Scientist: An arginine on one helix of our target, a bacterial DUF3795 domain-containing protein, sits among acidic and hydrophobic side chains of an 88-residue minibinder.

The target sequence is: MNSNFIAPCGVDCVNCDFFYQNCTPAFLERMATAAGKTPSELVCKGCREQGGCPLTGTCDTLACIRQQGKDFCYECDRFPCERLLPAKDKADKLPHNLKVYNLCRIKAVGLSRFIEEAKGIRDRYFNGSMIIGKGPQLPDDM

The starting binder is: SENARKIKVFKHNYELQKKNALGVDRSVVQIEKFVDSGDEEFLKVSIEYAEEMLSTFDFDKNGDPYLKLLKKDLIKLRDKAKEKLAAL

Folding the sequences together gives this model.
Amino acid sequence: MNSNFIAPCGVDCVNCDFFYQNCTPAFLERMATAAGKTPSELVCKGCREQGGCPLTGTCDTLACIRQQGKDFCYECDRFPCERLLPAKDKADKLPHNLKVYNLCRIKAVGLSRFIEEAKGIRDRYFNGSMIIGKGPQLPDDM
Amino acid sequence: SENARKIKVFKHNYELQKKNALGVDRSVVQIEKFVDSGDEEFLKVSIEYAEEMLSTFDFDKNGDPYLKLLKKDLIKLRDKAKEKLAAL
Repeated sequence: MNSNFIAPCGVDCVNCDFFYQNCTPAFLERMATAAGKTPSELVCKGCREQGGCPLTGTCDTLACIRQQGKDFCYECDRFPCERLLPAKDKADKLPHNLKVYNLCRIKAVGLSRFIEEAKGIRDRYFNGSMIIGKGPQLPDDM
Repeated sequence: SENARKIKVFKHNYELQKKNALGVDRSVVQIEKFVDSGDEEFLKVSIEYAEEMLSTFDFDKNGDPYLKLLKKDLIKLRDKAKEKLAAL
């Protein structure tokens, strides 16, 4: 149950806009208009349950870690690997650059404690309060 | 107070995200939750920020149907907040 809150790649699904606990009917209708999908297609219960993301479908990172029979990418001998590399695109909108940080934190404190921390970590990431050595601040003018 | 903290977080996130459509949408979702709560301080901040978004963000850009829906929903929320605040 709690494992559906956090993706194998470290994304905190429980805090995602599309996660079923967070989205509203109005939000889903707007996103359906933007994506050319139905509102019900966009509701996310987490990639572990659904086999991928409602917006993009399958996920190679999810497939990779499942093929190894593991729960998180930090359990892989190749961690951190190129699949977890930071992305410049849309970093101000999406928490792409938190994956490795989150995975290291889960390893250090366990899943239950990390779930309690995850919203704060995400908020600090977007607000630019994460300091040197924890990640770059997002520029206001993007 | 908890409400004051939530308002501070909302304002901070709004300032970082207000220049793009998904960021505006995240603020609109939070405004929906604030308005649904009926709390006076949440209603006031919802009206203030809805008015700012309506005046500063280009919801009519390229005739985008998503942006038109977002604007429509934001207007409804602002009006609902005004109605609820007046009833207090």

How do they fit together?

Colleague: Every structure and binding effect here is a prediction, not an experimental finding. That arginine is target Arg30. It forms salt bridges with binder Asp25 on helix 2 and Asp73 on helix 4, while binder Tyr66, Leu69 and Leu70 lie against it. On binder helix 1, Asn13 and Leu16 meet a second patch at target Asn127.

Scientist: How does L16W+Q17W affect the thermodynamic favorability of binding?

Colleague: It is predicted to fall sharply. Binder Leu16 rests against target Asn127, while its neighbor Gln17 has no steady partner. With both tryptophans, the binder cannot be placed reliably. The large rings may crowd this patch, but their effects cannot be separated.

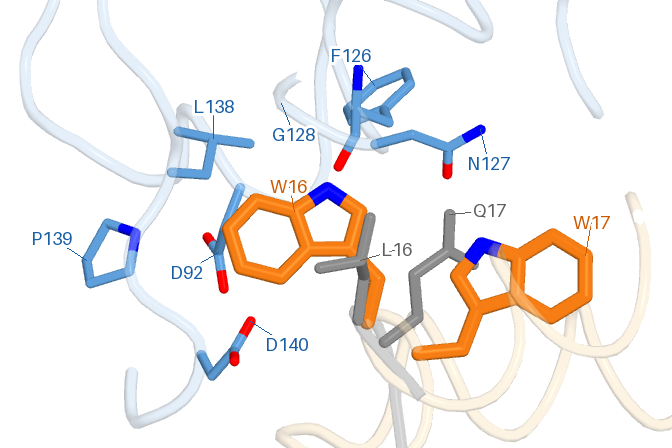
L16W+Q17W is laid onto the earlier pose, with old side chains gray, new ones orange and target residues, including Phe126 and Asn127, blue. Only one of the repeated predictions is pictured each time, with dashes for its possible hydrogen bonds; the description keeps to bonds found in a majority of the models.

Scientist: Does D25V help or hurt binding?

Colleague: It hurts predicted binding badly. Binder Asp25 touches target Phe27 as well as pairing with Arg30, and with valine no convincing complex emerges. Valine cannot balance the arginine's charge and is less suited to a helix, either of which could matter.

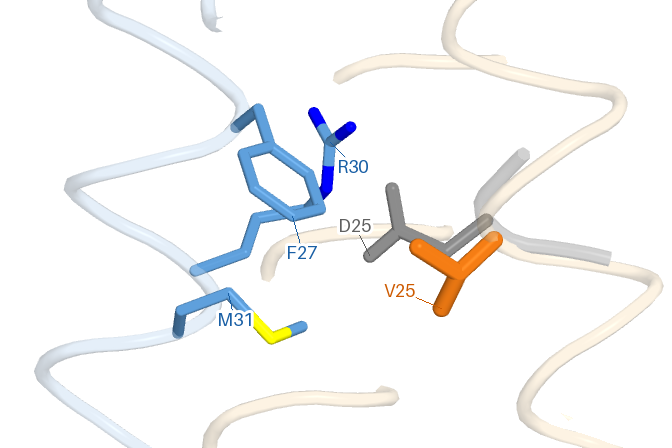
D25V is overlaid on the earlier pose beside target Phe27, Arg30 and Met31.

Scientist: Which bin does D25Y+R26L belong in: stronger binder, weaker binder or no change?

Colleague: A much weaker binder, by prediction, with no dependable placement. Beside Asp25, binder Arg26 forms a salt bridge with target Asp17 and a hydrogen bond to the backbone of target Lys93. The edits remove both charges from this stretch of helix 2, and hydrophobic bulk apparently does not compensate.

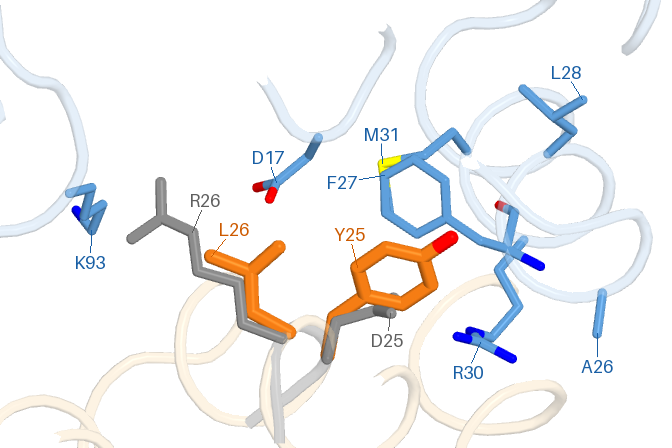
D25Y+R26L is shown on the earlier pose with target Asp17, Phe27, Arg30 and Lys93.

Scientist: In what direction, if any, would Q17R move binding?

Colleague: Predicted binding stays about where it is. Binder Gln17 has no steady contact, whereas arginine reaches target Asn127 with a hydrogen bond. That bond may only just repay the cost of restraining a flexible side chain. The starting binder remains the best design so far.

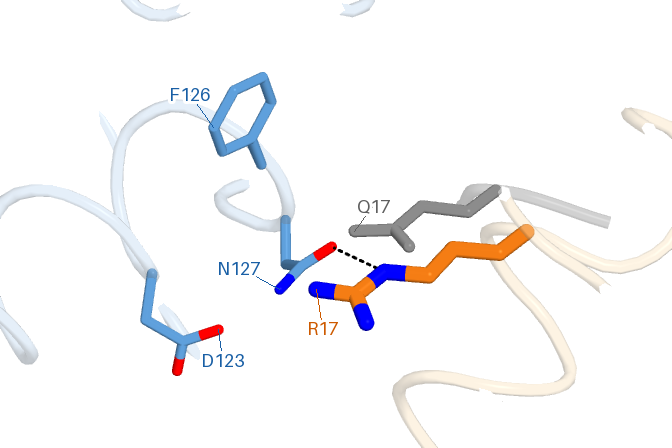
Q17R is shown near target Asp123, Phe126 and Asn127.

Scientist: Does the V9R+N62G variant weaken or strengthen the association?

Colleague: It strengthens the modelled association. On helix 1, binder Val9 has no steady partner, but arginine forms salt bridges with target Asp123 and Asp140 and lies against Leu138. A long, positive side chain seems to suit this acidic patch. Binder position 62, in a loop, makes no lasting contact either way, though this variant cannot divide the credit. Both edits enter the best design so far.

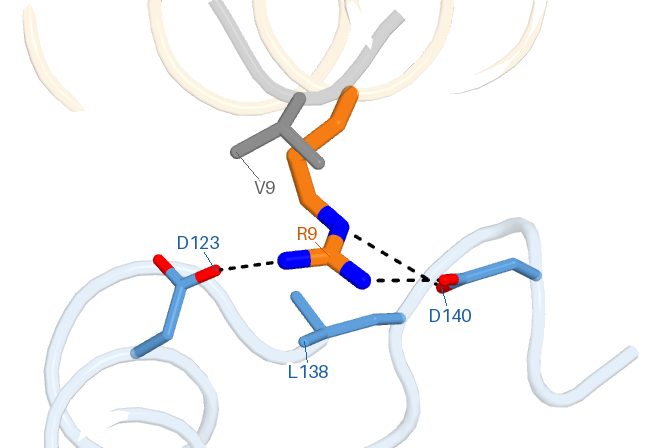
V9R is shown with target Asp123, Leu138 and Asp140.

Scientist: Would you expect H12E+Q17R to loosen or tighten the binder's hold?

Colleague: I would expect it to loosen greatly. In the best design so far, binder His12 touches target Asn127 and Pro139 and hydrogen-bonds to the Asn127 backbone. Binder Gln17 now bonds to that asparagine too. The variant has no reliable binding geometry. Glutamate removes the ring and adds negative charge near an acidic patch, a plausible cause, although Q17R may behave differently in this setting.

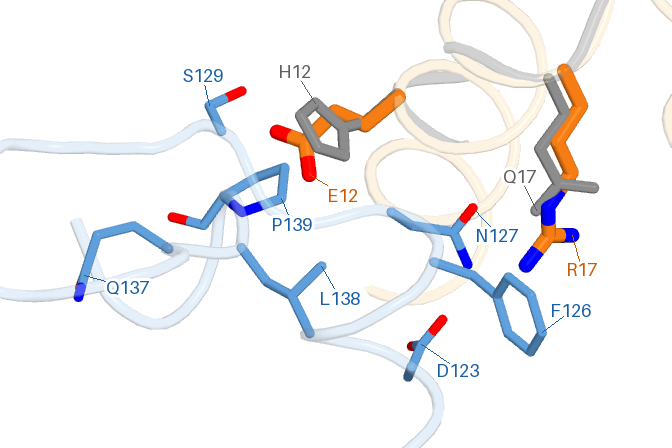
H12E+Q17R is laid onto the earlier pose near target Asn127, Ser129 and Pro139.

Scientist: What does K19R+P65T do to the favorability of binding?

Colleague: It drops steeply in the prediction. Binder loop position 19 has no steady contact with either side chain, and at position 65 threonine touches target Thr33 just as proline does. Elsewhere, binder Asp25 loses its close packing with target Arg30. Proline may help set the start of helix 4, but the contacts do not explain so large a loss.

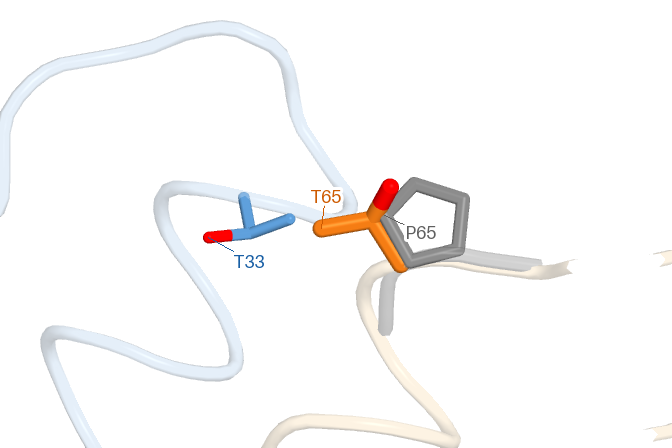
P65T is shown beside target Thr33.

Scientist: Does N13F+R26M hurt binding or help it?

Colleague: It is predicted to hurt considerably. Binder Asn13 rests against target Asn127, which phenylalanine only grazes. Binder Met26 merely brushes target Lys93, losing arginine's backbone hydrogen bond there and its salt bridge to target Asp17. Binder His12 and Leu16 also lose packing with target Pro139 and Asn127, respectively. New links, from binder Lys8 to target Asp141 and from binder Gln17 to the target Asp92 backbone, apparently cannot make up for this.

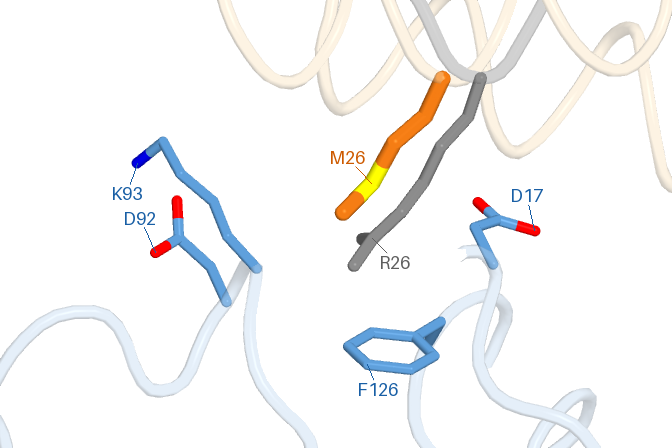
R26M is shown with target Asp17, Asp92, Lys93 and Phe126.

Scientist: Is R9G+R26N a stronger binder, a weaker one or no different?

Colleague: Far weaker, as modelled, and its position on the target becomes uncertain. Glycine cannot make binder Arg9's salt bridges to target Asp123 and Asp140, and asparagine cannot make binder Arg26's to target Asp17. Losing charge pairs on both helices together is a likely cause.

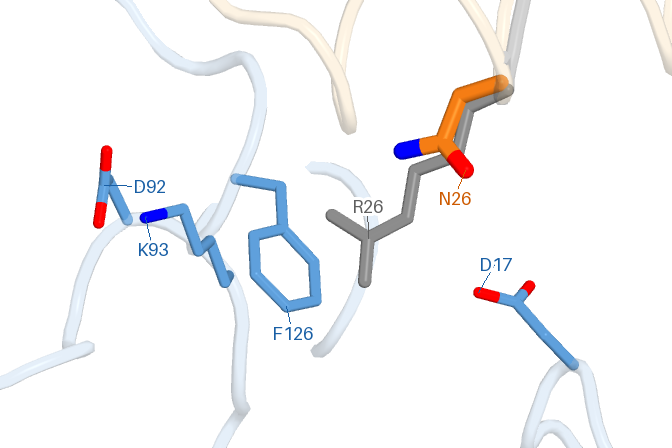
R26N is overlaid on the earlier pose near target Asp17 and Lys93.

Scientist: Which way, if at all, would L16K move binding?

Colleague: Steeply downward, according to the prediction. Binder Leu16 lies against target Asn127, and with lysine no trustworthy arrangement appears. Although its partner is polar, this position may need a compact hydrophobic cover, and partly burying a charge is costly.

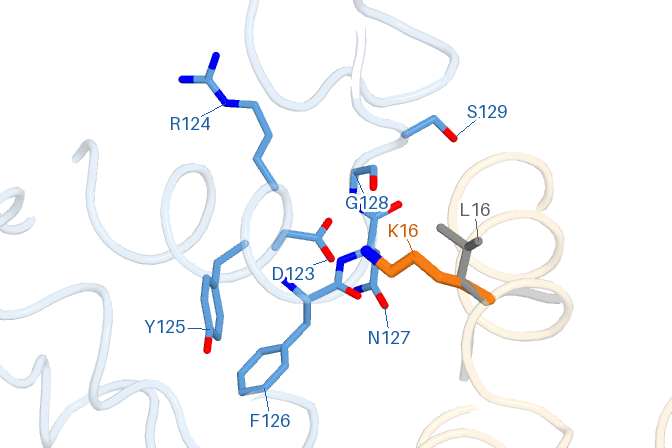
L16K is shown on the earlier pose beside target Phe126, Asn127 and Gly128.

Scientist: Does R9I weaken or strengthen the association?

Colleague: It weakens the predicted association. Isoleucine keeps none of binder Arg9's contacts with target Asp123, Leu138 and Asp140. Because binder Gly62 is still present, this isolates a contribution from the arginine, probably through its reach and charge.

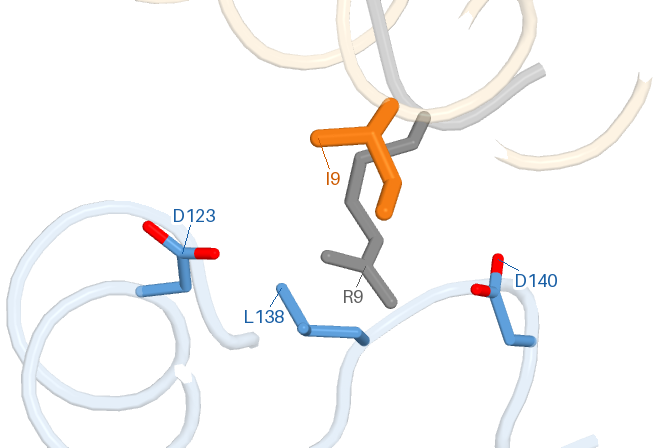
R9I is shown near target Asp123, Leu138 and Asp140.

Scientist: Would you expect R9F+D73T to tighten or loosen the hold?

Colleague: The expected hold is much looser, with no well-defined complex. Phenylalanine gives up binder Arg9's pairing with the target aspartates, while threonine gives up binder Asp73's pairing with target Arg30. Both patches lose a complementary charge, so the loss cannot be assigned to one edit.

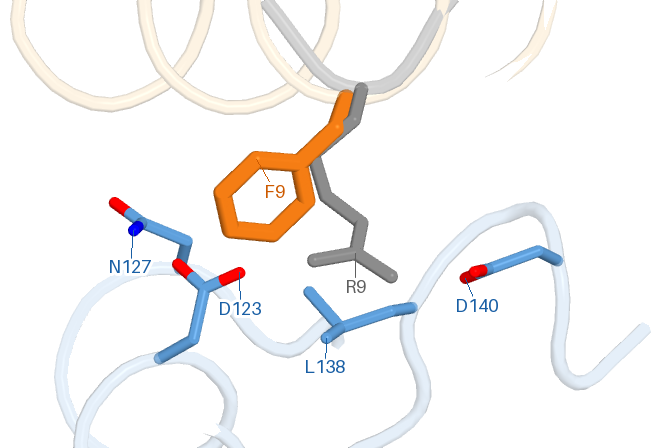
R9F is laid onto the earlier pose with target Asp123, Asn127, Leu138 and Asp140.

Scientist: How is the favorability of binding affected by R5K+N13G?

Colleague: It is computed to go up. On helix 1, binder Arg5 has a salt bridge to target Asp140, whereas lysine has no steady contact here. Binder Asn13 rests against target Asn127, while glycine only skims it and Phe126. Binder Gln17 gains a hydrogen bond to the target Phe126 backbone, but binder Asp25 loses packing with target Phe27 and Arg30, and binder Arg26 loses its bridge to target Asp17.

Glycine might let helix 1 settle differently, though these contacts do not readily explain the gain. Both edits carry forward in the best design so far.

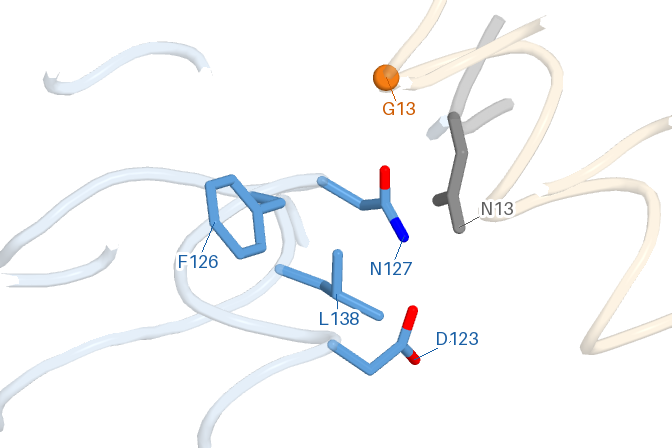
N13G is shown with target Asp123, Phe126, Asn127 and Leu138.

Scientist: Does V28Y+Y66F help or hurt?

Colleague: It severely hurts modelled binding and leaves the placement in doubt. Binder Val28, on helix 2, lightly touches target Arg30, while binder Tyr66 lies across target Arg30, Met31 and Ala34. A ring at position 28 could crowd the arginine, or the hydroxyl lost at 66 could matter.

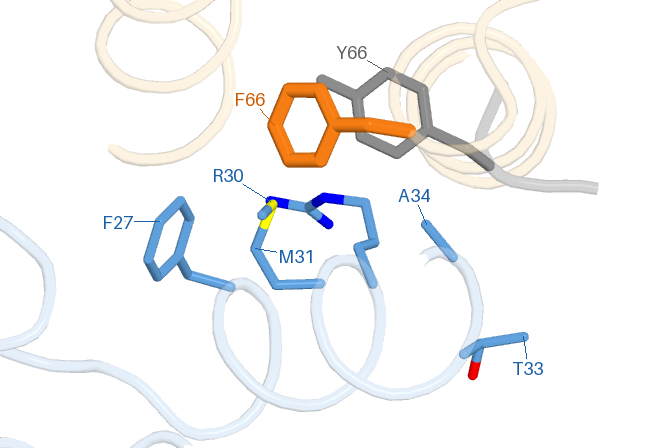
Y66F is shown near target Arg30, Met31 and Ala34.

Scientist: How would you sort K8I+D25W: stronger, weaker or unchanged?

Colleague: Much weaker in the prediction, without a credible bound arrangement. Binder Lys8, on helix 1, only grazes target Met142, but binder Asp25 now bridges target Arg30 and Lys93. Putting a bulky, neutral ring between those positive charges seems the likelier problem, although it is not isolated.

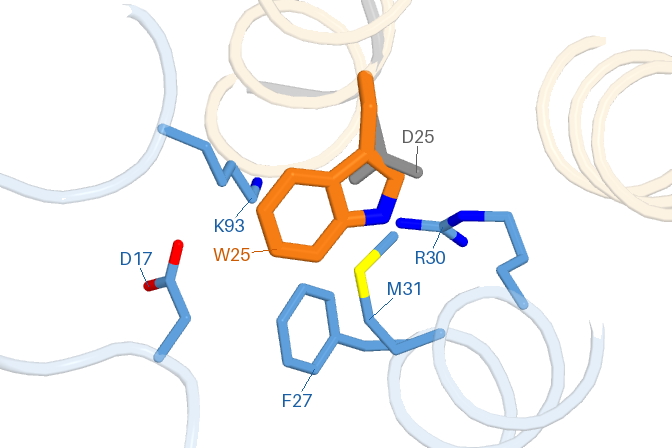
D25W is overlaid on the earlier pose beside target Phe27, Arg30 and Lys93.

Scientist: In what direction, if any, does D25E+D73Q take binding?

Colleague: Far downward, as computed, and the binder finds no reliable seat. Both binder aspartates pair with target Arg30. Glutamate keeps the charge but extends it by a carbon, while glutamine is longer and neutral. The site may be sensitive to spacing, charge or both.

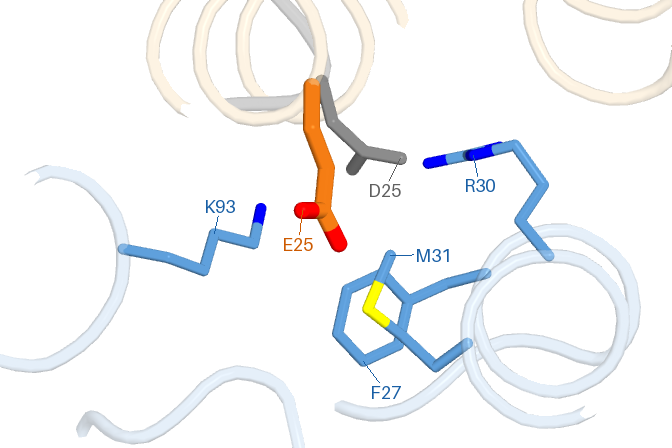
D25E is shown on the earlier pose with target Arg30 and Lys93.

Scientist: Does G63N weaken or strengthen the association?

Colleague: It strengthens the predicted association. Neither glycine nor asparagine at this binder loop position makes steady contact with the target, so direct contacts offer no explanation. Asparagine may steady the loop leading into helix 4. The edit joins the best design so far.

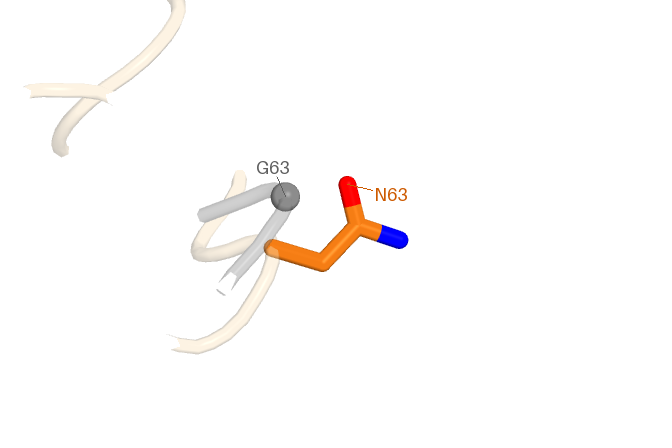
G63N is shown with no target residue close enough to be drawn.

Scientist: Would you expect L16K+S55K to loosen or tighten the hold?

Colleague: I would expect a far looser hold, and the complex is poorly defined. Binder Leu16 still rests against target Asn127, while binder Ser55, on helix 3, has no steady partner. L16K alone is very unfavorable in the earlier prediction, so it probably contributes here, and S55K does not rescue it.

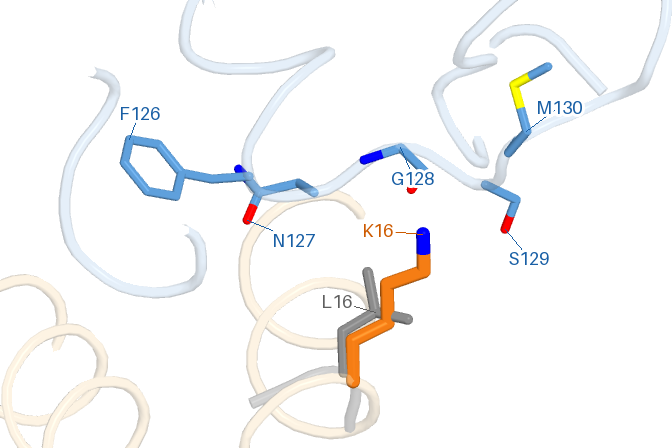
L16K is laid onto the earlier pose near target Phe126, Asn127 and Ser129.

Scientist: Which design comes out best overall?

Colleague: The one carrying R5K+V9R+N13G+N62G+G63N. It is predicted to bind far better than the start, with a confidently modelled interface.

Its sequence is: SENAKKIKRFKHGYELQKKNALGVDRSVVQIEKFVDSGDEEFLKVSIEYAEEMLSTFDFDKGNDPYLKLLKKDLIKLRDKAKEKLAAL

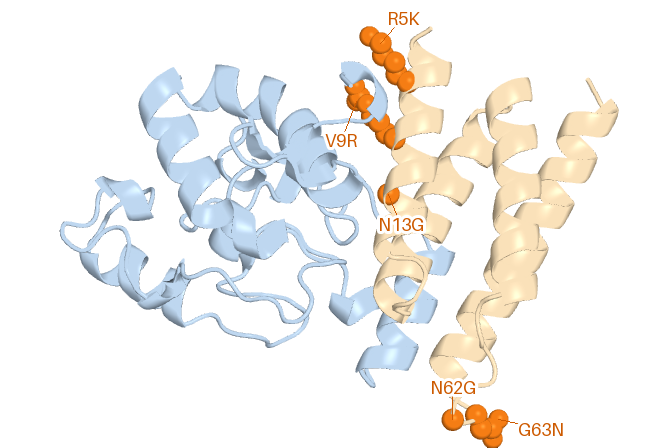
The final complex shows the target in pale blue and the binder in pale orange, with side chains that differ from the start as orange spheres.

Scientist: What does this target want from a binder?

Colleague: The predictions favor complementary charges at two patches, supported by close packing. At the first, binder Asp25 and Asp73 pair with target Arg30, and Asp25 also reaches target Lys93. Binder Tyr66, Leu69 and Leu70 surround that arginine with aromatic and aliphatic surface. Nearby, binder Val29, Glu32 and Pro65 meet target Phe27, Thr24 and Thr33, respectively. Of these binder positions, only 25 is edited on its own.

At the second, they favor a long, positive side chain at binder position 9, where arginine bridges target Asp123 and Asp140. Binder His12 hydrogen-bonds to target Ser129 and the Asn127 backbone, and hydrophobic binder Leu16 covers that asparagine. In the final complex, binder Arg26 also bonds to target Asn127 and lies along Lys93 and Phe126, while binder Lys5 touches target Asp140. Glycine at binder position 13 is favored together with Lys5, and loop Asn63 helps without a steady target contact.

The predictions argue against lysine at binder position 16 and against branched hydrophobic replacements for Arg9 or Asp25. Combined edits also suggest avoiding extra aromatic bulk at either patch, and caution against replacing binder His12, Arg26, Pro65 or Asp73.